# Shaping a minibinder against a RelE/ParE family toxin

The target, a bacterial type II toxin-antitoxin system RelE/ParE family toxin: MTRVELAPVAVANLDALIVTHSLPPDTRTRVRDALTVLESFPDLGPPLTGRWTGYRYLIGPWRWMLFVYVHDPDRQLVEIRTIQDARSGNAALAGPTPDA

The starting design, a 93-residue minibinder: NLESDEDFRKYLEKIKKKIRKAVSDPNILKKQVVAQLKYLEEKEGFSKEERKKADKLLKKFVKDEDISKKDLLKDLKKEFSEEKYNLYKKILG

Backbone model:
């Protein structure tokens, strides 16, 4: 069974979206539920191409919520690399968070 | 870091434009669920007859806003073996 984890940047993205969009208290549960399918079907998302080969994407529990992820089959891991608002052209809305 | 990569931001904007066009479709999330279930059916080797039977239920699920994932799961339970139902439950449950 494949593990699904959020990278620290993606956690920060989600935290920021919850605040800026006044998302409901169960948002993190809805996000986790939307990603659970990747435990069984890690390659479900449409692939990115070219320089970004290896990345895939899914639409989250809201039609505007975009997950970009990578599947590492050797580690049995799906890592969510960024969570963004597809309606916004500015990645600064989600802002990077430095890793410790 | 993907978010700081200017070329990644430009690439992702193309995907975002496609998503923004799809956002006007009130059924987009249900269609994503249906795509997931069809992927499951192919991956697990469902027969053409099984896929046709499921397709009837999946079309109804997408068209009727009142049909929930739980309702769909109940309908699938009536039509499929326990083994196949449990596969659908992994996605819908």
């Amino acid at each position: 069974m494949t593990r699904v984890e959020l990278a620290p940047v993606a956690v920060a993205n989600l935290d920021a979206l919850i605040v800026t969009h006044s998302l409901p208290p169960d948002t993190r549960t809805r996000v986790r539920d939307a990603l659970t399918v990747l435990e069984s079907f890690p390659d479900l998302g449409p692939p990115l191409t070219g320089r970004w080969t290896g990345y895939r994407y899914l639409i989250g529990p809201w039609r505007w919520m975009l997950f970009v992820y990578v599947h590492d089959p050797d580690r049995q891991l799906v890592e969510i690399r960024t969570i963004q608002d597809a309606r916004s052209g500015n990645a600064a809305l989600a802002g990077p968070t430095p890793d410790a | 870091n993907l978010e700081s990569d200017e070329d990644f931001r430009k690439y992702l904007e193309k995907i975002k434009k496609k998503i923004r066009k799809a956002v006007s479709d009130p059924n987009i999330l249900k269609k994503q669920v249906v795509a997931q279930l069809k992927y499951l059916e192919e991956k697990e080797g469902f027969s053409k007859e099984e896929r046709k039977k499921a397709d009837k239920l999946l079309k109804k699920f997408v068209k009727d806003e009142d049909i929930s994932k739980k309702d769909l799961l109940k309908d699938l339970k009536k039509e499929f073996s326990e083994e196949k139902y449990n596969l659908y439950k992994k996605i819908l449950g």

The binder's first helix lies across the target's strand residues Tyr57, Ile59, Leu66 and Val68, flanked by target loops bearing Leu48 and Trp52 on one side and Arg63, Ala86 and Arg87 on the other. Its second helix meets target Phe41 and Leu44, and its N-terminal loop reaches target Asn13 and Thr82.

All structures and outcomes here are computed predictions, with no experiment behind them. Each step mutates the parent, meaning the best binder so far, and is compared with it.

## 1. Leu40Lys

Problem: Binder Leu40, in the second helix, rests against target Phe41. What does lysine do there?

Solution: The variant ranks worse and is dropped. Its pose is too uncertain to read contacts from, but a charge is probably a poor substitute for a hydrophobic group beside this ring.

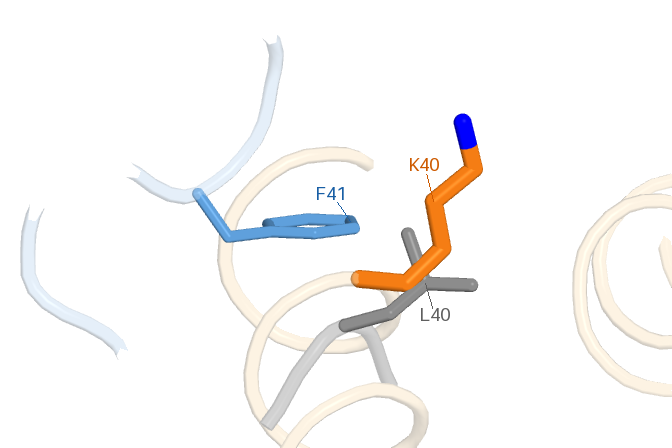
Leu40Lys beside target Phe41, with the old side chain in gray, the new one in orange and the target in blue. In every panel, a dashed line is a polar contact in that particular model; the description keeps to bonds found in a majority of the models.

## 2. Arg9Gln

Problem: Arg9, in the binder's first helix, has no consistent contact with the target. Does changing it to glutamine matter?

Solution: Predicted binding is improved, and Gln9 is carried forward. It only grazes target Gln84, while binder Glu3 loses its packing against target Thr82, so the contacts do not explain the gain.

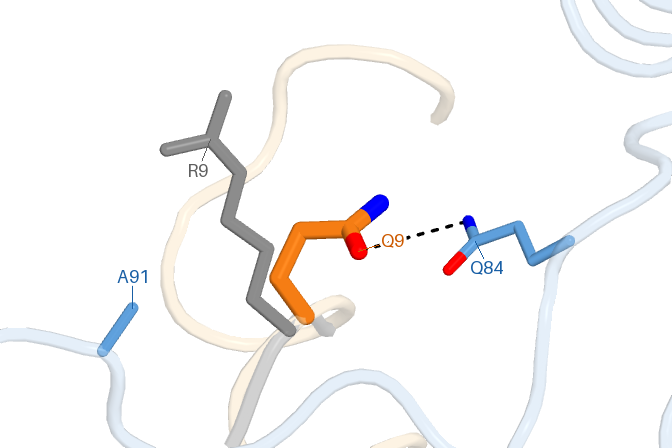
Arg9Gln with target Gln84 and Ala91.

## 3. Glu3Asp/Leu40Ile

Problem: In the parent, loop residue Glu3 lies against target Val9, and Leu40 against target Phe41. How do a shorter acid and a β-branched isomer fare together?

Solution: The pair ranks better, and both are kept. Asp3 hydrogen-bonds to target Asn13 and Thr82. Ile40 still meets target Phe41, now joined by binder Glu44, although several contacts with target Arg63 disappear. The shorter acid may fit its polar partners better, but neither mutation can be credited alone.

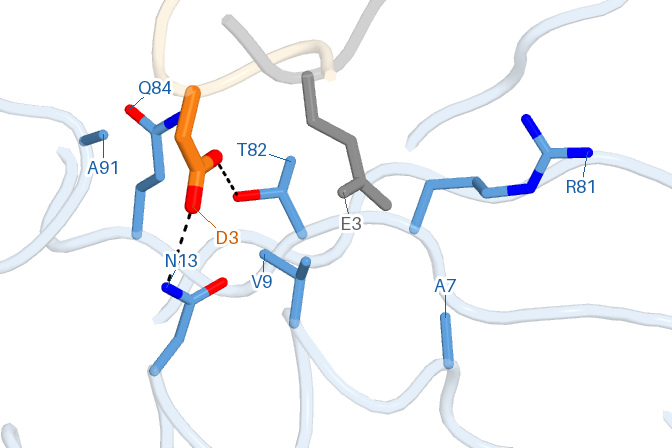
Glu3Asp amid target residues including Val9, Asn13, Thr82 and Gln84.

## 4. Gln9Arg/Ile40Leu

Problem: Binder Gln9 brushes target Gln84, and Ile40 touches target Phe41. What if both return to their starting residues?

Solution: This is expected to be a weaker binder, so the parent stays. Arg9 skims target Asn90 and Leu40 still meets Phe41. Binder Asp5 gains a salt bridge to target Arg51, while binder Phe8 leaves target Leu48. The loss agrees with step 2, though the two reversions cannot be separated.

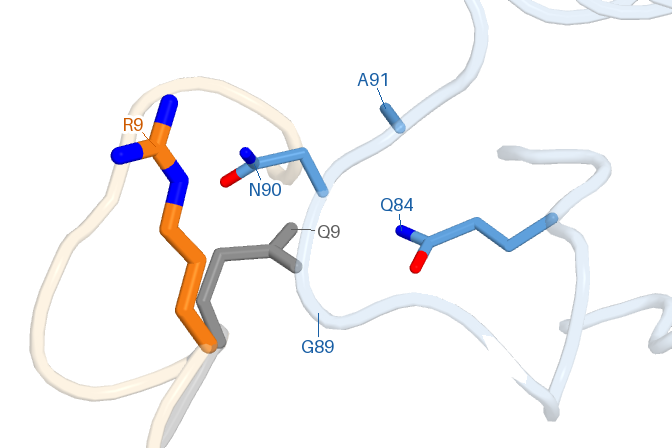
Gln9Arg near target Gln84 and Asn90.

## 5. Asp5Asn

Problem: Asp5, in the binder's N-terminal loop, makes only glancing contact with target Trp52. What follows from removing its charge?

Solution: Predicted binding is essentially unchanged, and Asp5 stays. Asparagine touches Trp52 just as lightly, suggesting that this charge contributes little.

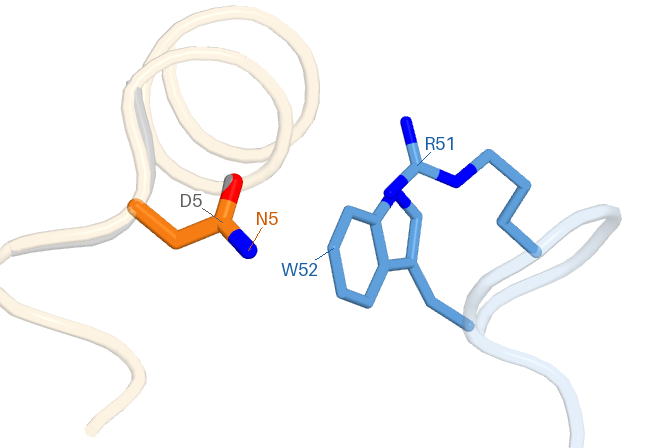
Asp5Asn with target Arg51 and Trp52.

## 6. Arg20Glu

Problem: Arg20, in the binder's first helix, hydrogen-bonds to the backbone of target Ala86 and lies against Ala86 and Arg87. What does charge reversal do?

Solution: The design ranks far worse and is discarded. Glu20 has no lasting target contact. Arginine's reach and its ability to donate hydrogen bonds to a backbone carbonyl probably suit this loop, and glutamate offers neither.

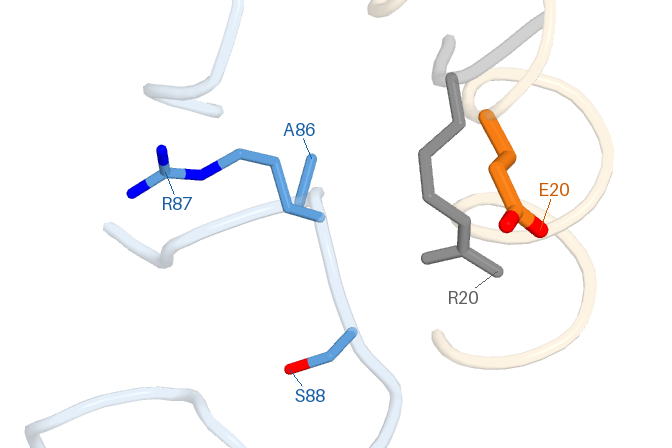
Arg20Glu beside target Ala86, Arg87 and Ser88.

## 7. Val23Ile

Problem: Val23, at the end of the binder's first helix, touches target Arg63. What difference does one more carbon make?

Solution: Predicted binding is improved, and Ile23 joins the parent. It contacts target Arg63, Trp64 and Arg87, and its backbone hydrogen-bonds to Arg63. The larger group likely fills space between the tryptophan ring and the arginines' aliphatic stems.

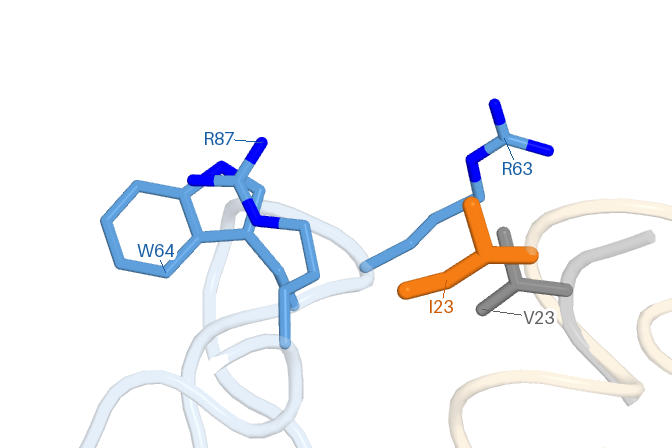
Val23Ile among target Arg63, Trp64 and Arg87.

## 8. Gln36Leu

Problem: Gln36, in the binder's second helix, sits against target Leu44. How does leucine compare?

Solution: A much weaker binder is expected, and Gln36 remains. Leu36 still touches Leu44. Binder Ile91 gains contact with target Val37, and binder Lys90 loses target Ser40. These shifts hardly explain so large a drop; the polar amide may matter to the binder's own fold or solvation.

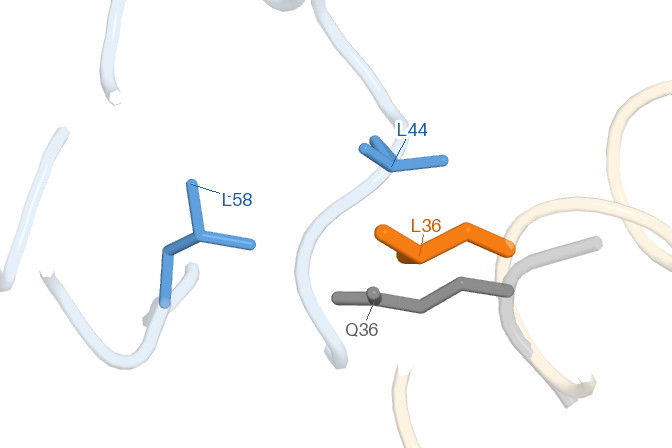
Gln36Leu with target Leu44 and Leu58.

## 9. Asp5Thr/Tyr11Phe

Problem: Binder Asp5 grazes target Arg51 and Trp52. Tyr11, in the first helix, lies on target Leu48 and Trp52 and hydrogen-bonds to the side chain and backbone of Thr49. What happens with threonine and phenylalanine in their places?

Solution: Predicted binding is sharply reduced, and neither is kept. Thr5 has no persistent contact, and Phe11 retains the packing without the hydrogen bonds. Binder Asp3 also loses its bonds to target Asn13 and Thr82, and binder Phe8 leaves target Val68. The N-terminal region may have shifted, through either mutation or both.

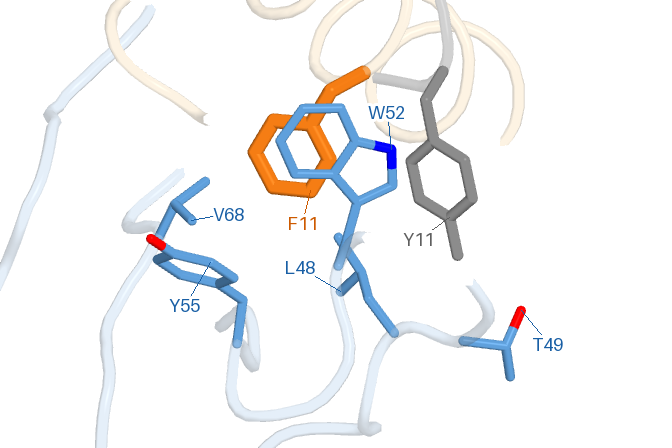
Tyr11Phe with target residues including Leu48, Thr49 and Trp52.

## 10. Ile15Lys

Problem: Ile15, midway along the binder's first helix, nestles against target Leu48 and Tyr57. What is the effect of lysine?

Solution: It ranks worse, leaving the parent in place. Lys15 keeps Tyr57 but loses Leu48. A flexible, charged chain probably covers this hydrophobic patch less well.

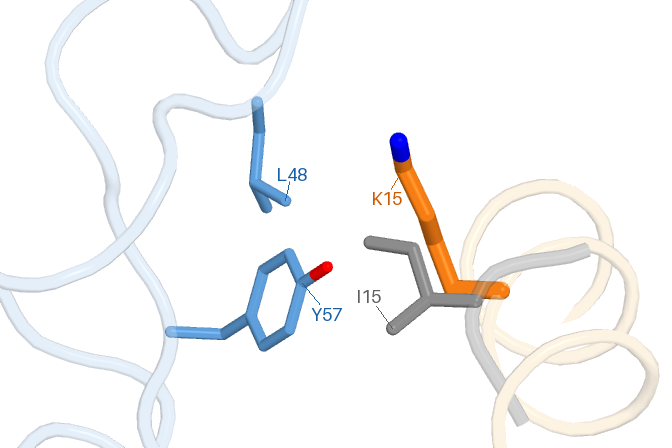
Ile15Lys against target Leu48 and Tyr57.

## 11. Leu29Tyr

Problem: Leu29, early in the binder's second helix, contacts target Arg63. How does tyrosine fare?

Solution: The variant is expected to be a stronger binder and becomes the parent. Tyr29 has the same partner, so the contacts alone give no reason. An aromatic face may suit arginine's flat, charged group better than leucine does.

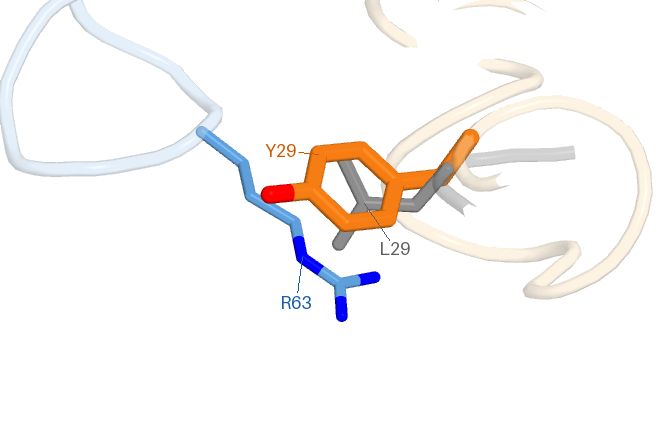
Leu29Tyr beside target Arg63.

## 12. Leu2Asp

Problem: Leu2, near the binder's N terminus, leans on target Tyr55. What does an acid do here?

Solution: Predicted binding is reduced, so Leu2 stays. Asp2 makes no stable contact, and neighboring Asp3 loses its hydrogen bonds to target Asn13, Thr82 and Gln84. New contacts from binder Phe8, Gln9 and Leu12 apparently do not compensate. Leucine may hold the loop in position.

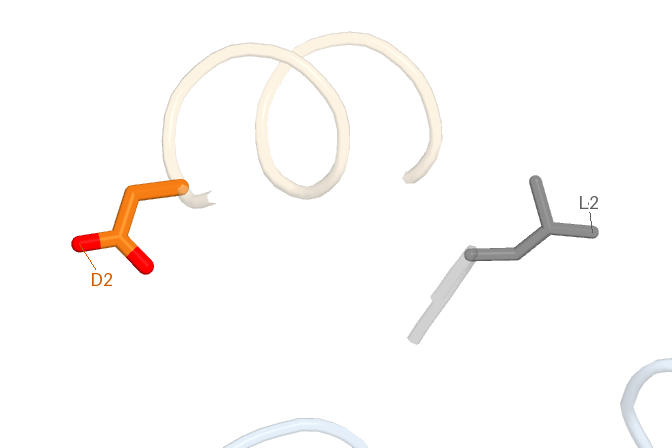
Leu2Asp, with the old binder laid onto the new pose and no target residue close enough to draw.

## 13. Phe8Trp

Problem: Phe8, in the binder's first helix, sits among target Leu48, Trp52 and Val68. How is a larger ring received?

Solution: The design ranks worse and is set aside. Trp8 keeps all three partners and some contacts appear elsewhere, but binder Asp3 again loses its three hydrogen bonds. The added bulk may displace the N-terminal loop.

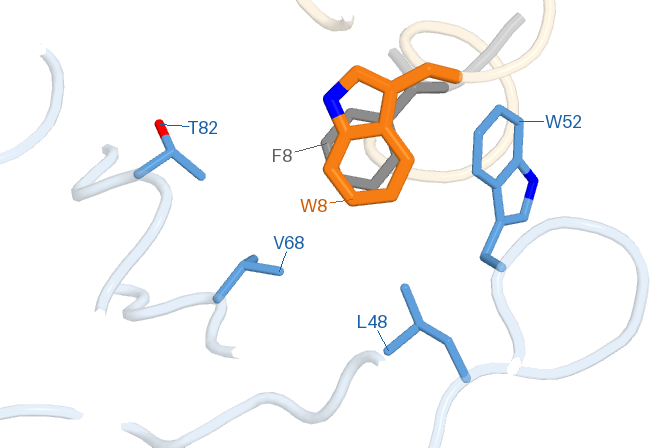
Phe8Trp with target Leu48, Trp52, Val68 and Thr82.

## 14. Tyr11Thr

Problem: Binder Tyr11 covers target Leu48 and Trp52 and hydrogen-bonds to Thr49. What happens with the much smaller threonine?

Solution: It ranks about level with the parent, which keeps Tyr11. Thr11 touches only Trp52, but binder Asp7 gains a hydrogen bond to Trp52, and binder Phe8 and Leu12 reach target Thr82 and Val68, respectively. These contacts may offset the loss. The Thr49 bonds thus appear dispensable, so their absence alone is unlikely to explain step 9.

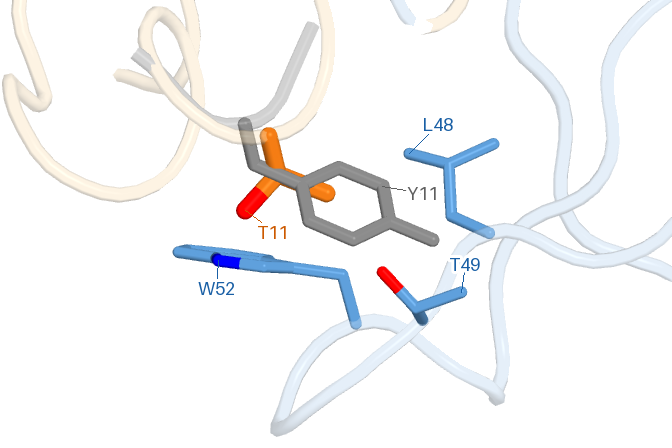
Tyr11Thr with target Leu48, Thr49 and Trp52.

## 15. Gln36Asn

Problem: Binder Gln36 adjoins target Leu44. What does shortening it to asparagine do?

Solution: Predicted binding is about the same, and Gln36 is retained. Asn36 still meets Leu44, though binder Tyr39 loses target Asp43. Taken with step 8, this suggests that polarity matters more than length here.

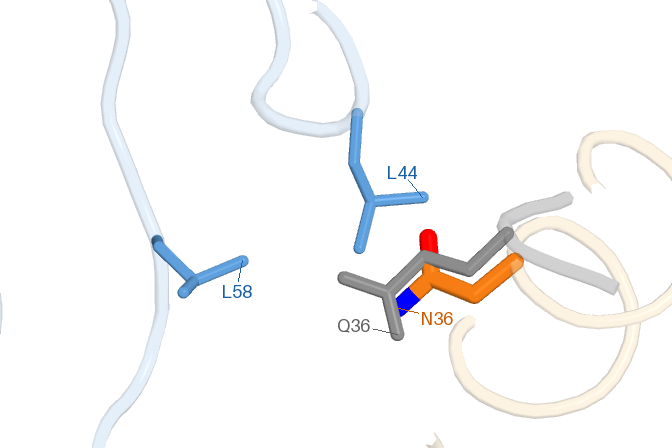
Gln36Asn with target Leu44 and Leu58.

## 16. Leu12Gln

Problem: Leu12, in the binder's first helix, presses on target Leu66. How does a polar side chain of similar size fare?

Solution: It ranks far worse and is not kept. Gln12 still touches Leu66, but binder Asp3 loses its bond to target Thr82, and binder Lys16 its packing on target Gln84. Burying an amide against hydrophobic strand residues probably costs hydration without replacing it.

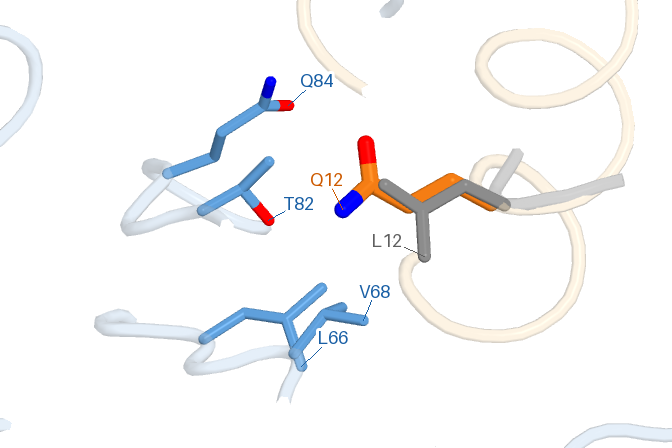
Leu12Gln with target Leu66, Val68, Thr82 and Gln84.

## The final design

The best design comes from step 11 and carries Glu3Asp/Arg9Gln/Val23Ile/Leu29Tyr/Leu40Ile. It ranks far better than the start, and its interface is predicted with confidence.

Its sequence: NLDSDEDFQKYLEKIKKKIRKAISDPNIYKKQVVAQLKYIEEKEGFSKEERKKADKLLKKFVKDEDISKKDLLKDLKKEFSEEKYNLYKKILG

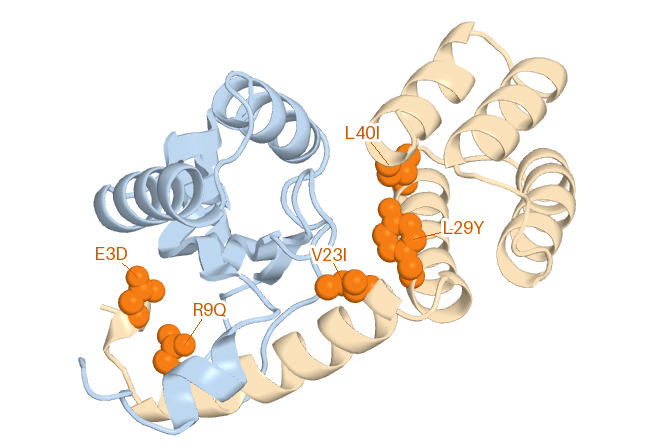
The final complex, with the target in pale blue, the binder in pale orange and the side chains that differ from the start as orange spheres.

## What this target wants

The predictions favor a hydrophobic stripe along the binder's first helix, with Phe8, Leu12 and Ile15 covering target Leu48, Trp52, Tyr57, Leu66 and Val68. At the helix's end, they favor Arg20 against the backbone of target Ala86, with Ile23 and nearby Tyr29 around target Arg63.

In the binder's N-terminal loop, Leu2 appears to position Asp3 for hydrogen bonds to target Asn13, Thr82 and Gln84; several lower-ranked variants lose some or all of these. Binder position 40 seems to need a hydrophobic group against target Phe41, position 36 does well with either amide, and position 9 prefers glutamine to arginine. Asn5 and Thr11 are each tolerated.

The predictions count against a charge at binder positions 2, 15 or 40, glutamine at 12, tryptophan at 8, glutamate at 20, leucine at 36, and Thr5 combined with Phe11.